# Reshaping a minibinder against a phosphopantetheinyl transferase

The binder covers a varied surface on a 4'-phosphopantetheinyl transferase family protein from *Pseudoramibacter alactolyticus*: a hydrophobic patch, an arginine-rich rim, a polar pocket and loops with exposed backbone. Every structure and binding outcome described here is computed, not measured.

Target: MDKLMIYWAPAASLKGTVHSVIEELAARALRDQGVVPPVRFGRAAHGKPFLPDDPHRHFNGSHSGGIAVCAFWERPLGIDLQQVSAKPRAQAIARRLMHPNEVARLAASADAERLFFRLWAQKEAVMKATGDGFALPMSRFEVRQTGGGAQVVGVGLSGWTLAPVPGFPGFEAWVCVRGTVPVMAVRALPLR

Starting binder: MKKKFTDDEFFKAIRKLMEFLQNNDDEEEAKEEFEKMKSLVTTEEQKDIYEFFKEMFEKGVFF

The two are predicted to dock like this:
Amino acid sequence: MDKLMIYWAPAASLKGTVHSVIEELAARALRDQGVVPPVRFGRAAHGKPFLPDDPHRHFNGSHSGGIAVCAFWERPLGIDLQQVSAKPRAQAIARRLMHPNEVARLAASADAERLFFRLWAQKEAVMKATGDGFALPMSRFEVRQTGGGAQVVGVGLSGWTLAPVPGFPGFEAWVCVRGTVPVMAVRALPLR
Amino acid sequence: MKKKFTDDEFFKAIRKLMEFLQNNDDEEEAKEEFEKMKSLVTTEEQKDIYEFFKEMFEKGVFF
Repeated sequence: MDKLMIYWAPAASLKGTVHSVIEELAARALRDQGVVPPVRFGRAAHGKPFLPDDPHRHFNGSHSGGIAVCAFWERPLGIDLQQVSAKPRAQAIARRLMHPNEVARLAASADAERLFFRLWAQKEAVMKATGDGFALPMSRFEVRQTGGGAQVVGVGLSGWTLAPVPGFPGFEAWVCVRGTVPVMAVRALPLR
Repeated sequence: MKKKFTDDEFFKAIRKLMEFLQNNDDEEEAKEEFEKMKSLVTTEEQKDIYEFFKEMFEKGVFF
């Protein structure tokens, strides 16, 4: 693979199959990539889906606001998509679940709802990339906002890199990858 | 009179449920656990947080 491939589709177009929304999107994306069906999905120790028949192909998915995304790369990754909406209790949620520096930043923000969904997407992307999910508490690491990006700060997390995914107005979309972030390509499914 | 969640009890219950759900794909059991928690929610803050996590579960994307 020479690009991190990101596929998206309306979630409604993925329902009514034998797969979950994310597994169905991933199966269709794999056909676009030339993988011959059927595709098997396994689950790792903390529930992260993987491809047991192609372990060097890593993937992760998310859906929010009627949109599903999935990303593919040759190294471990996570992707998270969050529709930005009114969240009147963002500060209360953050105070309980997020890093104290992030809570302080939210309290000082002129657009706390956008920043809340940004932090949530970034932190979920990290937790999904490591394969830990909620076994990695959000309060145990910090995401620091930088000019157009973000930095992960936490014990054992220095090898993980965050990048925004463009092309989703009204959403926060972020990937977290092991090592250097490659060139990304975003593709709608179906291809027509 | 049924016991209602303190904020600390509520967040412990939410975290435990999310860890359970990421390791278990029994959708009906998950719905039952959310319904139990809903009946114990005592504040508007807890309700908003409960609905946030329920929406995330219904999306099927803790991974």

Each candidate is built on, and compared with, the best design so far, called the parent. Headings give the replacements in the binder.

## Tyrosine in place of Phe11, aspartate in place of Phe52

Phe11 rests against target Arg96 and Leu97, and Phe52 against target Lys87, Ile93, Phe116 and Trp120. This candidate comes out behind in the prediction. The binder shifts, and Tyr11 meets target Leu97 and Pro137. Asp52 forms salt bridges with target Lys87 and Arg89, which probably cannot repay the lost aromatic packing.

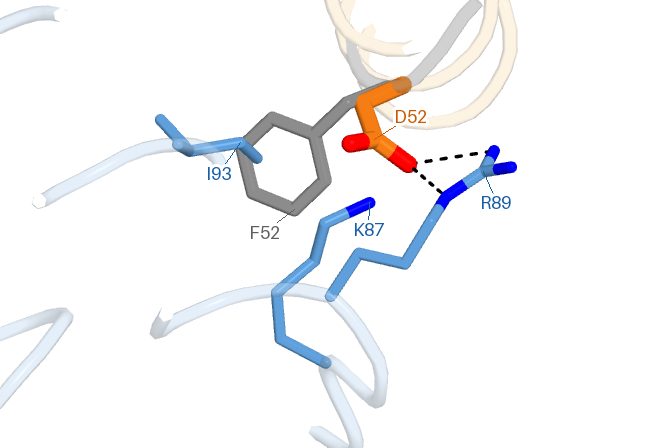
Aspartate (orange) in place of Phe52 (gray, old binder overlaid on the new pose), with target Lys87, Arg89 and Ile93 (blue). In every panel, a dashed line is a polar contact in that particular model; a bond that most other predictions lack is treated as absent in the text.

## Methionine in place of Phe11, serine of Glu45, proline of Asp48, tyrosine of Phe63

Phe11, Glu45 and Asp48 line the target's arginine rim, while Phe63 covers its His46 and Gly131 stretches. The prediction puts this candidate far behind, with no reliable placement. Proline may disrupt the binder's third helix.

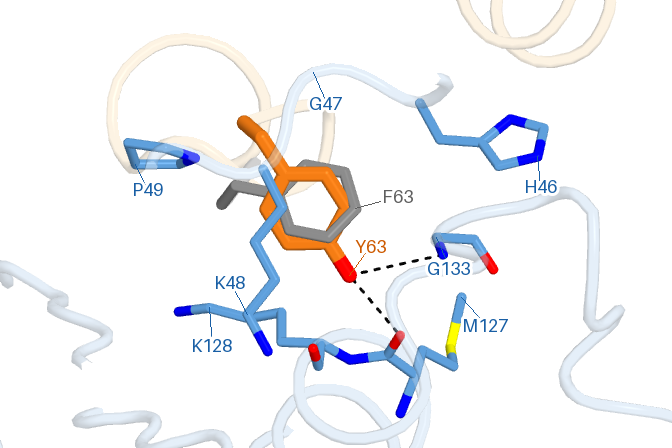
Tyrosine in place of Phe63, with target His46, Pro49 and Lys128.

## Tyrosine in place of Met56, asparagine in place of Lys59

Met56 touches target Trp120, and Lys59's backbone hydrogen-bonds to target His63. The candidate comes out about level, so the parent stays. Asn59 keeps that bond, and Tyr56 adds one to target Glu124 without evident net benefit.

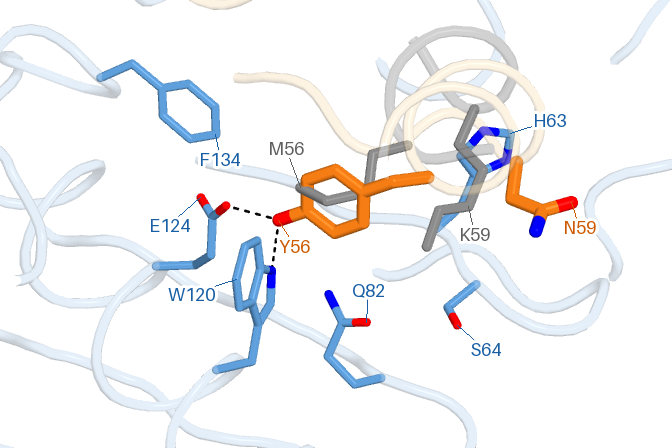
Tyrosine and asparagine in place of Met56 and Lys59, with target His63, Trp120 and Glu124.

## Valine in place of Ile49, leucine in place of Phe53

Ile49 contacts target Ile93, while Phe53 lies against target Leu97, Trp120 and Phe134. The pair comes out ahead in the prediction and is carried forward. Leu53 keeps those partners, and Val49 meets target Arg96 and Leu97. Smaller hydrophobic side chains may let the helix settle more comfortably.

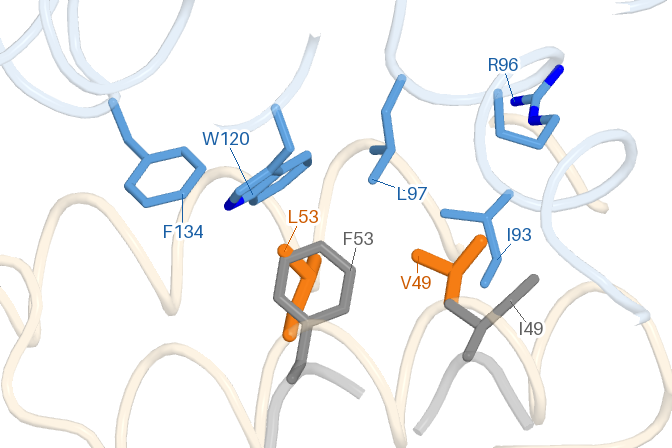
Valine and leucine in place of Ile49 and Phe53, with target Arg96, Leu97 and Trp120.

## Isoleucine in place of Gln22 and Phe52, threonine in place of Lys59

Gln22 hydrogen-bonds to the target backbone at His46, Asp132 and Phe134. Phe52 fills the hydrophobic patch, and Lys59 bonds to target His63. Far behind in the prediction, this candidate finds no convincing position. One likely cost is that isoleucine's side chain cannot make glutamine's bonds.

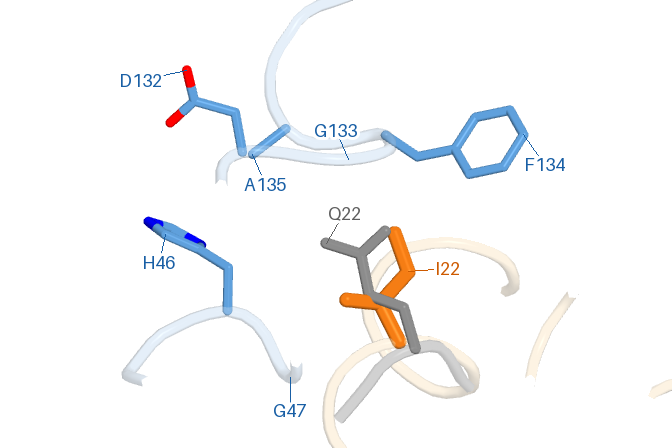
Isoleucine in place of Gln22, overlaid on the parent's pose, with target His46, Asp132 and Phe134.

## Tryptophan in place of Phe11, Glu44 and Asp48

Phe11 touches target Arg96, Glu44 grazes target Arg89, and Asp48 pairs with that same arginine. The candidate falls far behind, its modelled position uncertain. Added bulk and lost negative charge may suit the rim poorly.

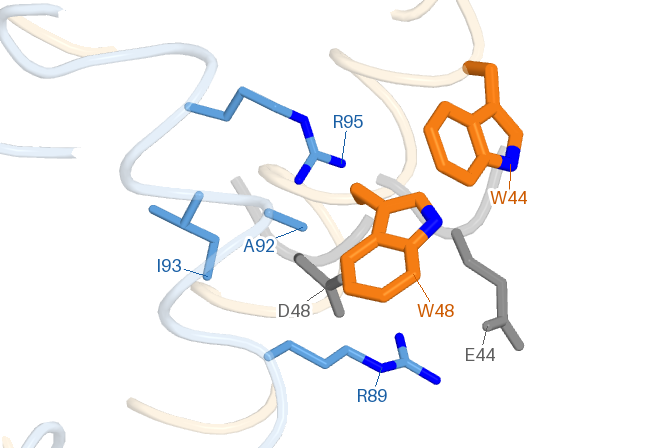
Tryptophan in place of Glu44 and Asp48, with target Arg89 and Arg95.

## Serine in place of Gln22, tyrosine of Phe52, glutamine of Phe62

Gln22 bridges the target's loops, Phe52 occupies its hydrophobic patch, and Phe62 touches target Phe134. In the prediction this set lands far behind, without a trustworthy pose. Serine may be too short to bridge, and the other replacements bring polarity to oily contacts.

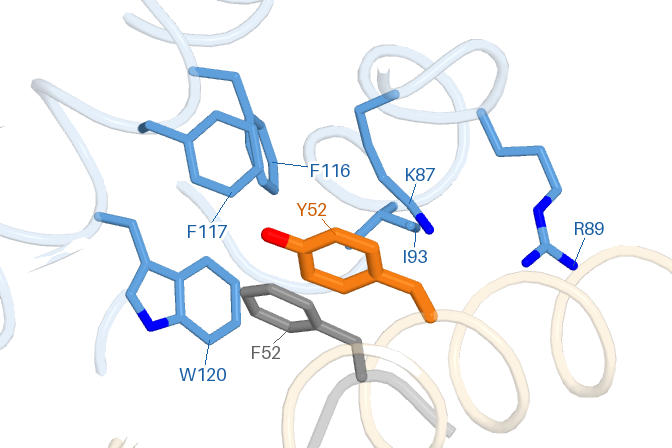
Tyrosine in place of Phe52, with target Ile93, Phe116 and Trp120.

## Leucine in place of Phe11, aspartate of Glu19, isoleucine of Asp25, alanine of Val49

Phe11 and Val49 share target Arg96, Glu19 contacts target Phe134 and Ala135, and Asp25 brushes target Arg43. The candidate comes out far behind and cannot be placed reliably. Shrinking several side chains together plausibly leaves gaps.

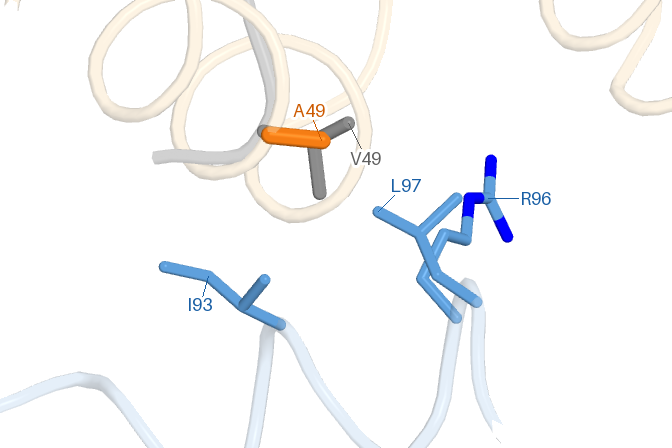
Alanine in place of Val49, with target Ile93, Arg96 and Leu97.

## Lysine in place of Arg15, serine in place of Lys59

Arg15 skims target Pro137, and Lys59 bonds to target His63. These replacements finish far behind in the prediction. Lys15 reaches target Phe134, and binder Gly60 takes over the His63 bond. The cost may be indirect, since binder Gln22 loses its bonds to target His46 and Asp132.

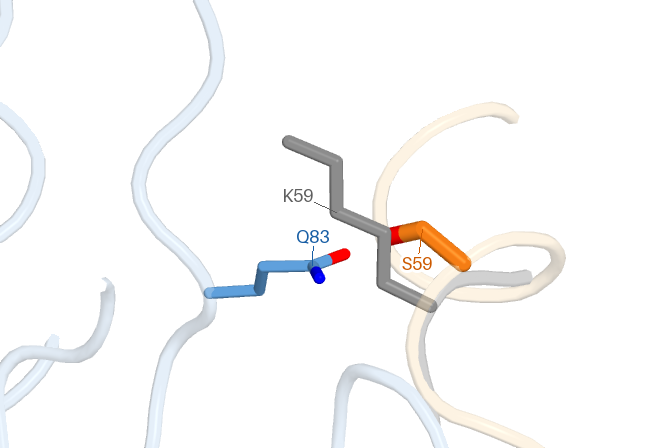
Serine in place of Lys59, with target Gln83 and the parent overlaid on the new pose.

## Tyrosine in place of Phe11, valine of Arg15, leucine of Glu55, isoleucine of Val61

Phe11 leans on target Arg96, while the others make only glancing contact. The prediction leaves this candidate far behind. Tyr11 adds target Leu97 and Ile61 reaches target Trp120, but Val15 and Leu55 lack steady partners. Binder Gln22 and Asn23 lose contacts around target His46, which may matter more.

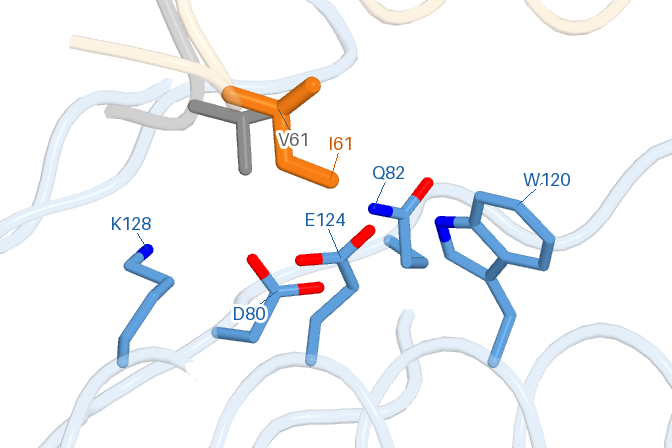
Isoleucine in place of Val61, with target Trp120 and Glu124.

## Aspartate in place of Glu45, arginine in place of Met56

Glu45 forms a salt bridge with target Arg95, and Met56 covers target Trp120. The pair comes out far behind. Asp45 touches target Arg96 without a salt bridge, while Arg56 trades the tryptophan for a hydrogen bond to target Gln82. Losing that hydrophobic cover is a plausible cause.

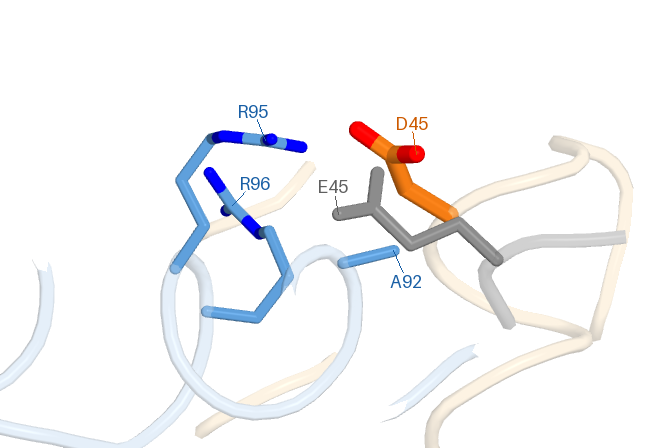
Aspartate in place of Glu45, with target Arg95 and Arg96.

## Leucine in place of Asn23, tryptophan of Asp25, tyrosine of Asp48, valine of Phe62

Asn23 bonds to the backbone of target Gly47, Asp25 grazes target Arg43, Asp48 pairs with target Arg89, and Phe62 touches target Phe134. This candidate trails far behind in the prediction. The binder shifts, Leu23 moves onto target Phe134 and Ala135, and Val62 disengages. The lost polar links may have held the binder in register.

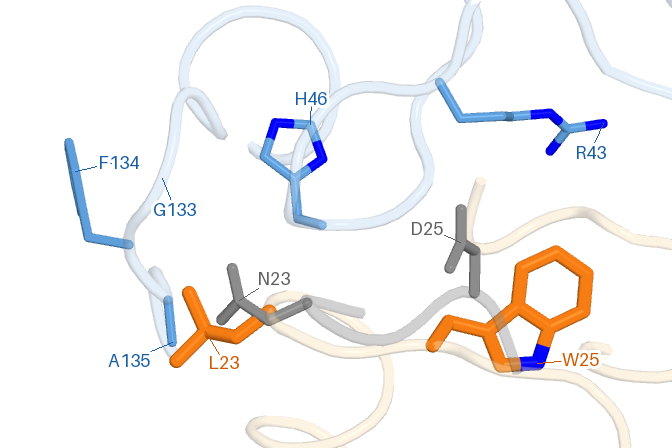
Leucine and tryptophan in place of Asn23 and Asp25, with target His46 and Phe134 and the parent overlaid on the new pose.

## Aspartate in place of Glu45, alanine of Asp48, tryptophan of Phe63

Glu45 and Asp48 pair with target Arg95 and Arg89 respectively, and in this parent Phe63 only brushes target Pro49. The prediction puts the candidate ahead, making it the parent. Asp45 now bridges both arginines, perhaps covering for the charge that Ala48 lacks. Trp63 spreads over the target's His46 and Gly131 stretches and hydrogen-bonds to the His46 backbone, likely helped by its larger ring and indole NH.

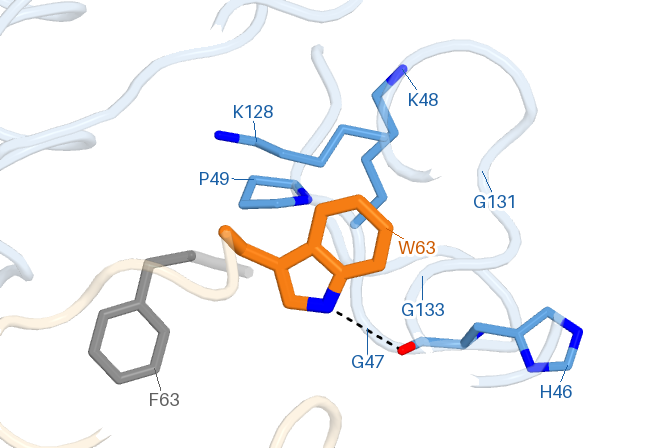
Tryptophan in place of Phe63, with target His46, Pro49 and Lys128.

## Valine in place of Glu19, asparagine of Lys59, lysine of Gly60, glycine of Val61

Glu19 contacts target Phe134 and Ala135, Lys59 bonds to target His63, and Gly60 and Val61 skim the polar pocket. This set comes out ahead in the prediction and is kept. Val19 retains its partners, while Asn59 and Gly61 touch only lightly. Lys60 forms a salt bridge with target Asp80 and hydrogen-bonds to target His63, Leu81 and Gln82. Filling the pocket probably helps, though no replacement is tested alone.

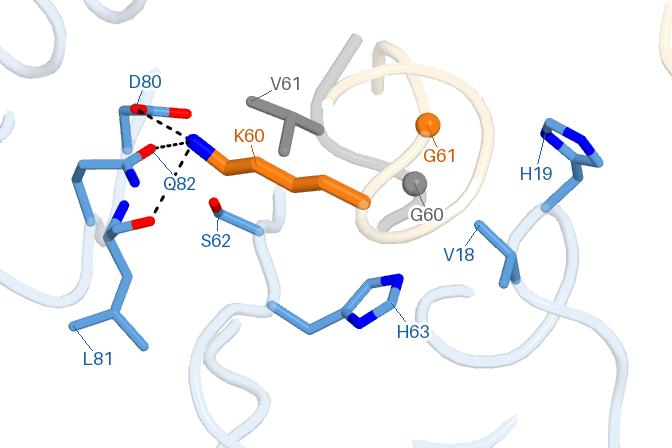
Lysine and glycine in place of Gly60 and Val61, with target His63, Asp80 and Gln82.

## Lysine in place of Arg15, alanine of Val19 and Asp45, tyrosine of Met56

Arg15, Val19 and Met56 all contact target Phe134, and Asp45 holds target Arg89 and Arg95. The candidate drops far behind, with no dependable pose. Tyr56 seemed tolerated earlier, so lost salt bridges or weakened first-helix contacts are likelier causes.

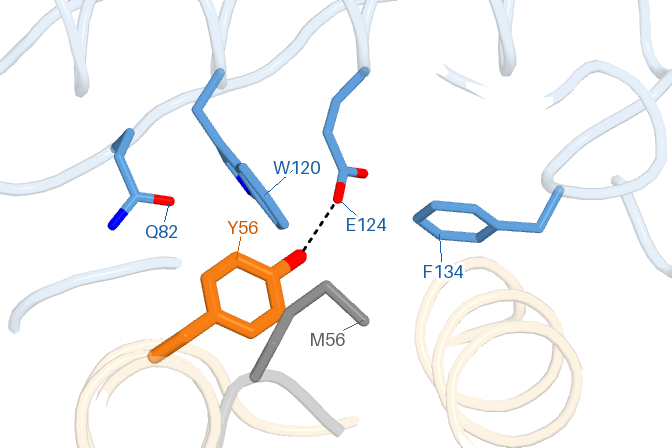
Tyrosine in place of Met56, with target Trp120, Glu124 and Phe134.

## Histidine in place of Arg15, leucine of Phe52, valine of Glu55

Arg15 bonds to the backbone of target Phe134, Phe52 fills the hydrophobic patch, and Glu55 pairs with target Lys87. The prediction places this candidate far behind and leaves its position unresolved. The shorter side chains may fail to reach those partners.

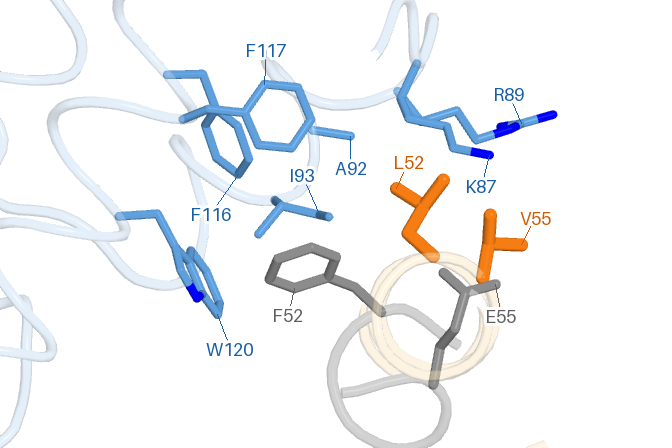
Leucine and valine in place of Phe52 and Glu55, with target Lys87, Phe116 and Trp120.

## Phenylalanine in place of Arg15, glutamine of Asp45, tyrosine of Phe57, glutamate of Lys60

The old residues engage, in order, target Phe134, the arginine rim, target His19 and target Asp80. This candidate comes out far behind. In a shifted pose, Phe15 meets target Leu97 and Met138, Gln45 forms no salt bridges, Tyr57 loses steady contact and Glu60 leaves the pocket. Repulsion from target Asp80 may contribute.

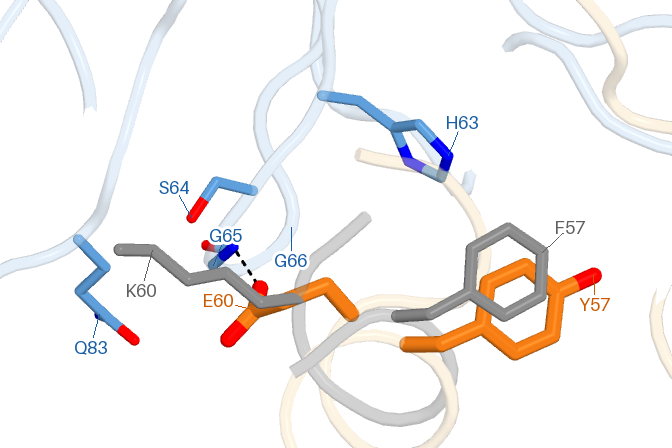
Tyrosine and glutamate in place of Phe57 and Lys60, with target His63 and Ser64 and the parent overlaid on the new pose.

## The final design and what the target wants

The best design carries Val19, Asp45, Ala48, Val49, Leu53, Asn59, Lys60, Gly61 and Trp63. It comes out far ahead of the start in the prediction, with a confidently modelled interface.

Final binder: MKKKFTDDEFFKAIRKLMVFLQNNDDEEEAKEEFEKMKSLVTTEDQKAVYEFLKEMFENKGFW

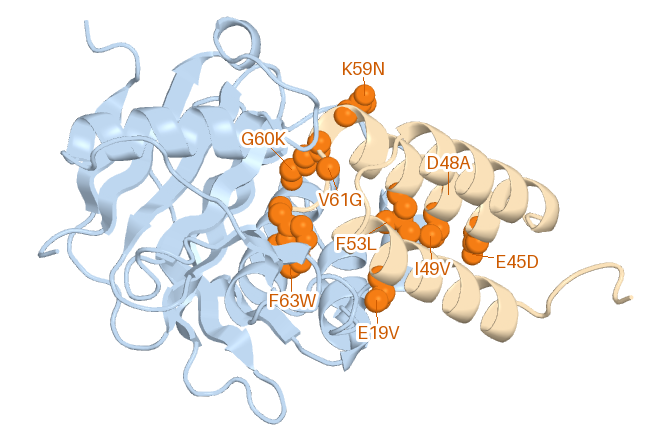
The final complex, with the target pale blue, the binder pale orange and the changed side chains as orange spheres.

The predictions favor a hydrophobic core of binder Phe52, Val49, Leu53 and Met56 over target Ile93, Leu97, Trp120 and Phe134. Around it, they favor complementary charges: binder Asp45 at the arginine rim and Lys60 beside target Asp80. Along the target's loops, they favor side chains that hydrogen-bond to backbone, namely binder Arg15, Gln22, Asn23 and the broad Trp63.

They disfavor replacing binder Phe52 or Arg15, stripping the amides from positions 22 and 23, and placing arginine at 56 or an acid at 60. Because every candidate combines replacements, each of these preferences remains an inference.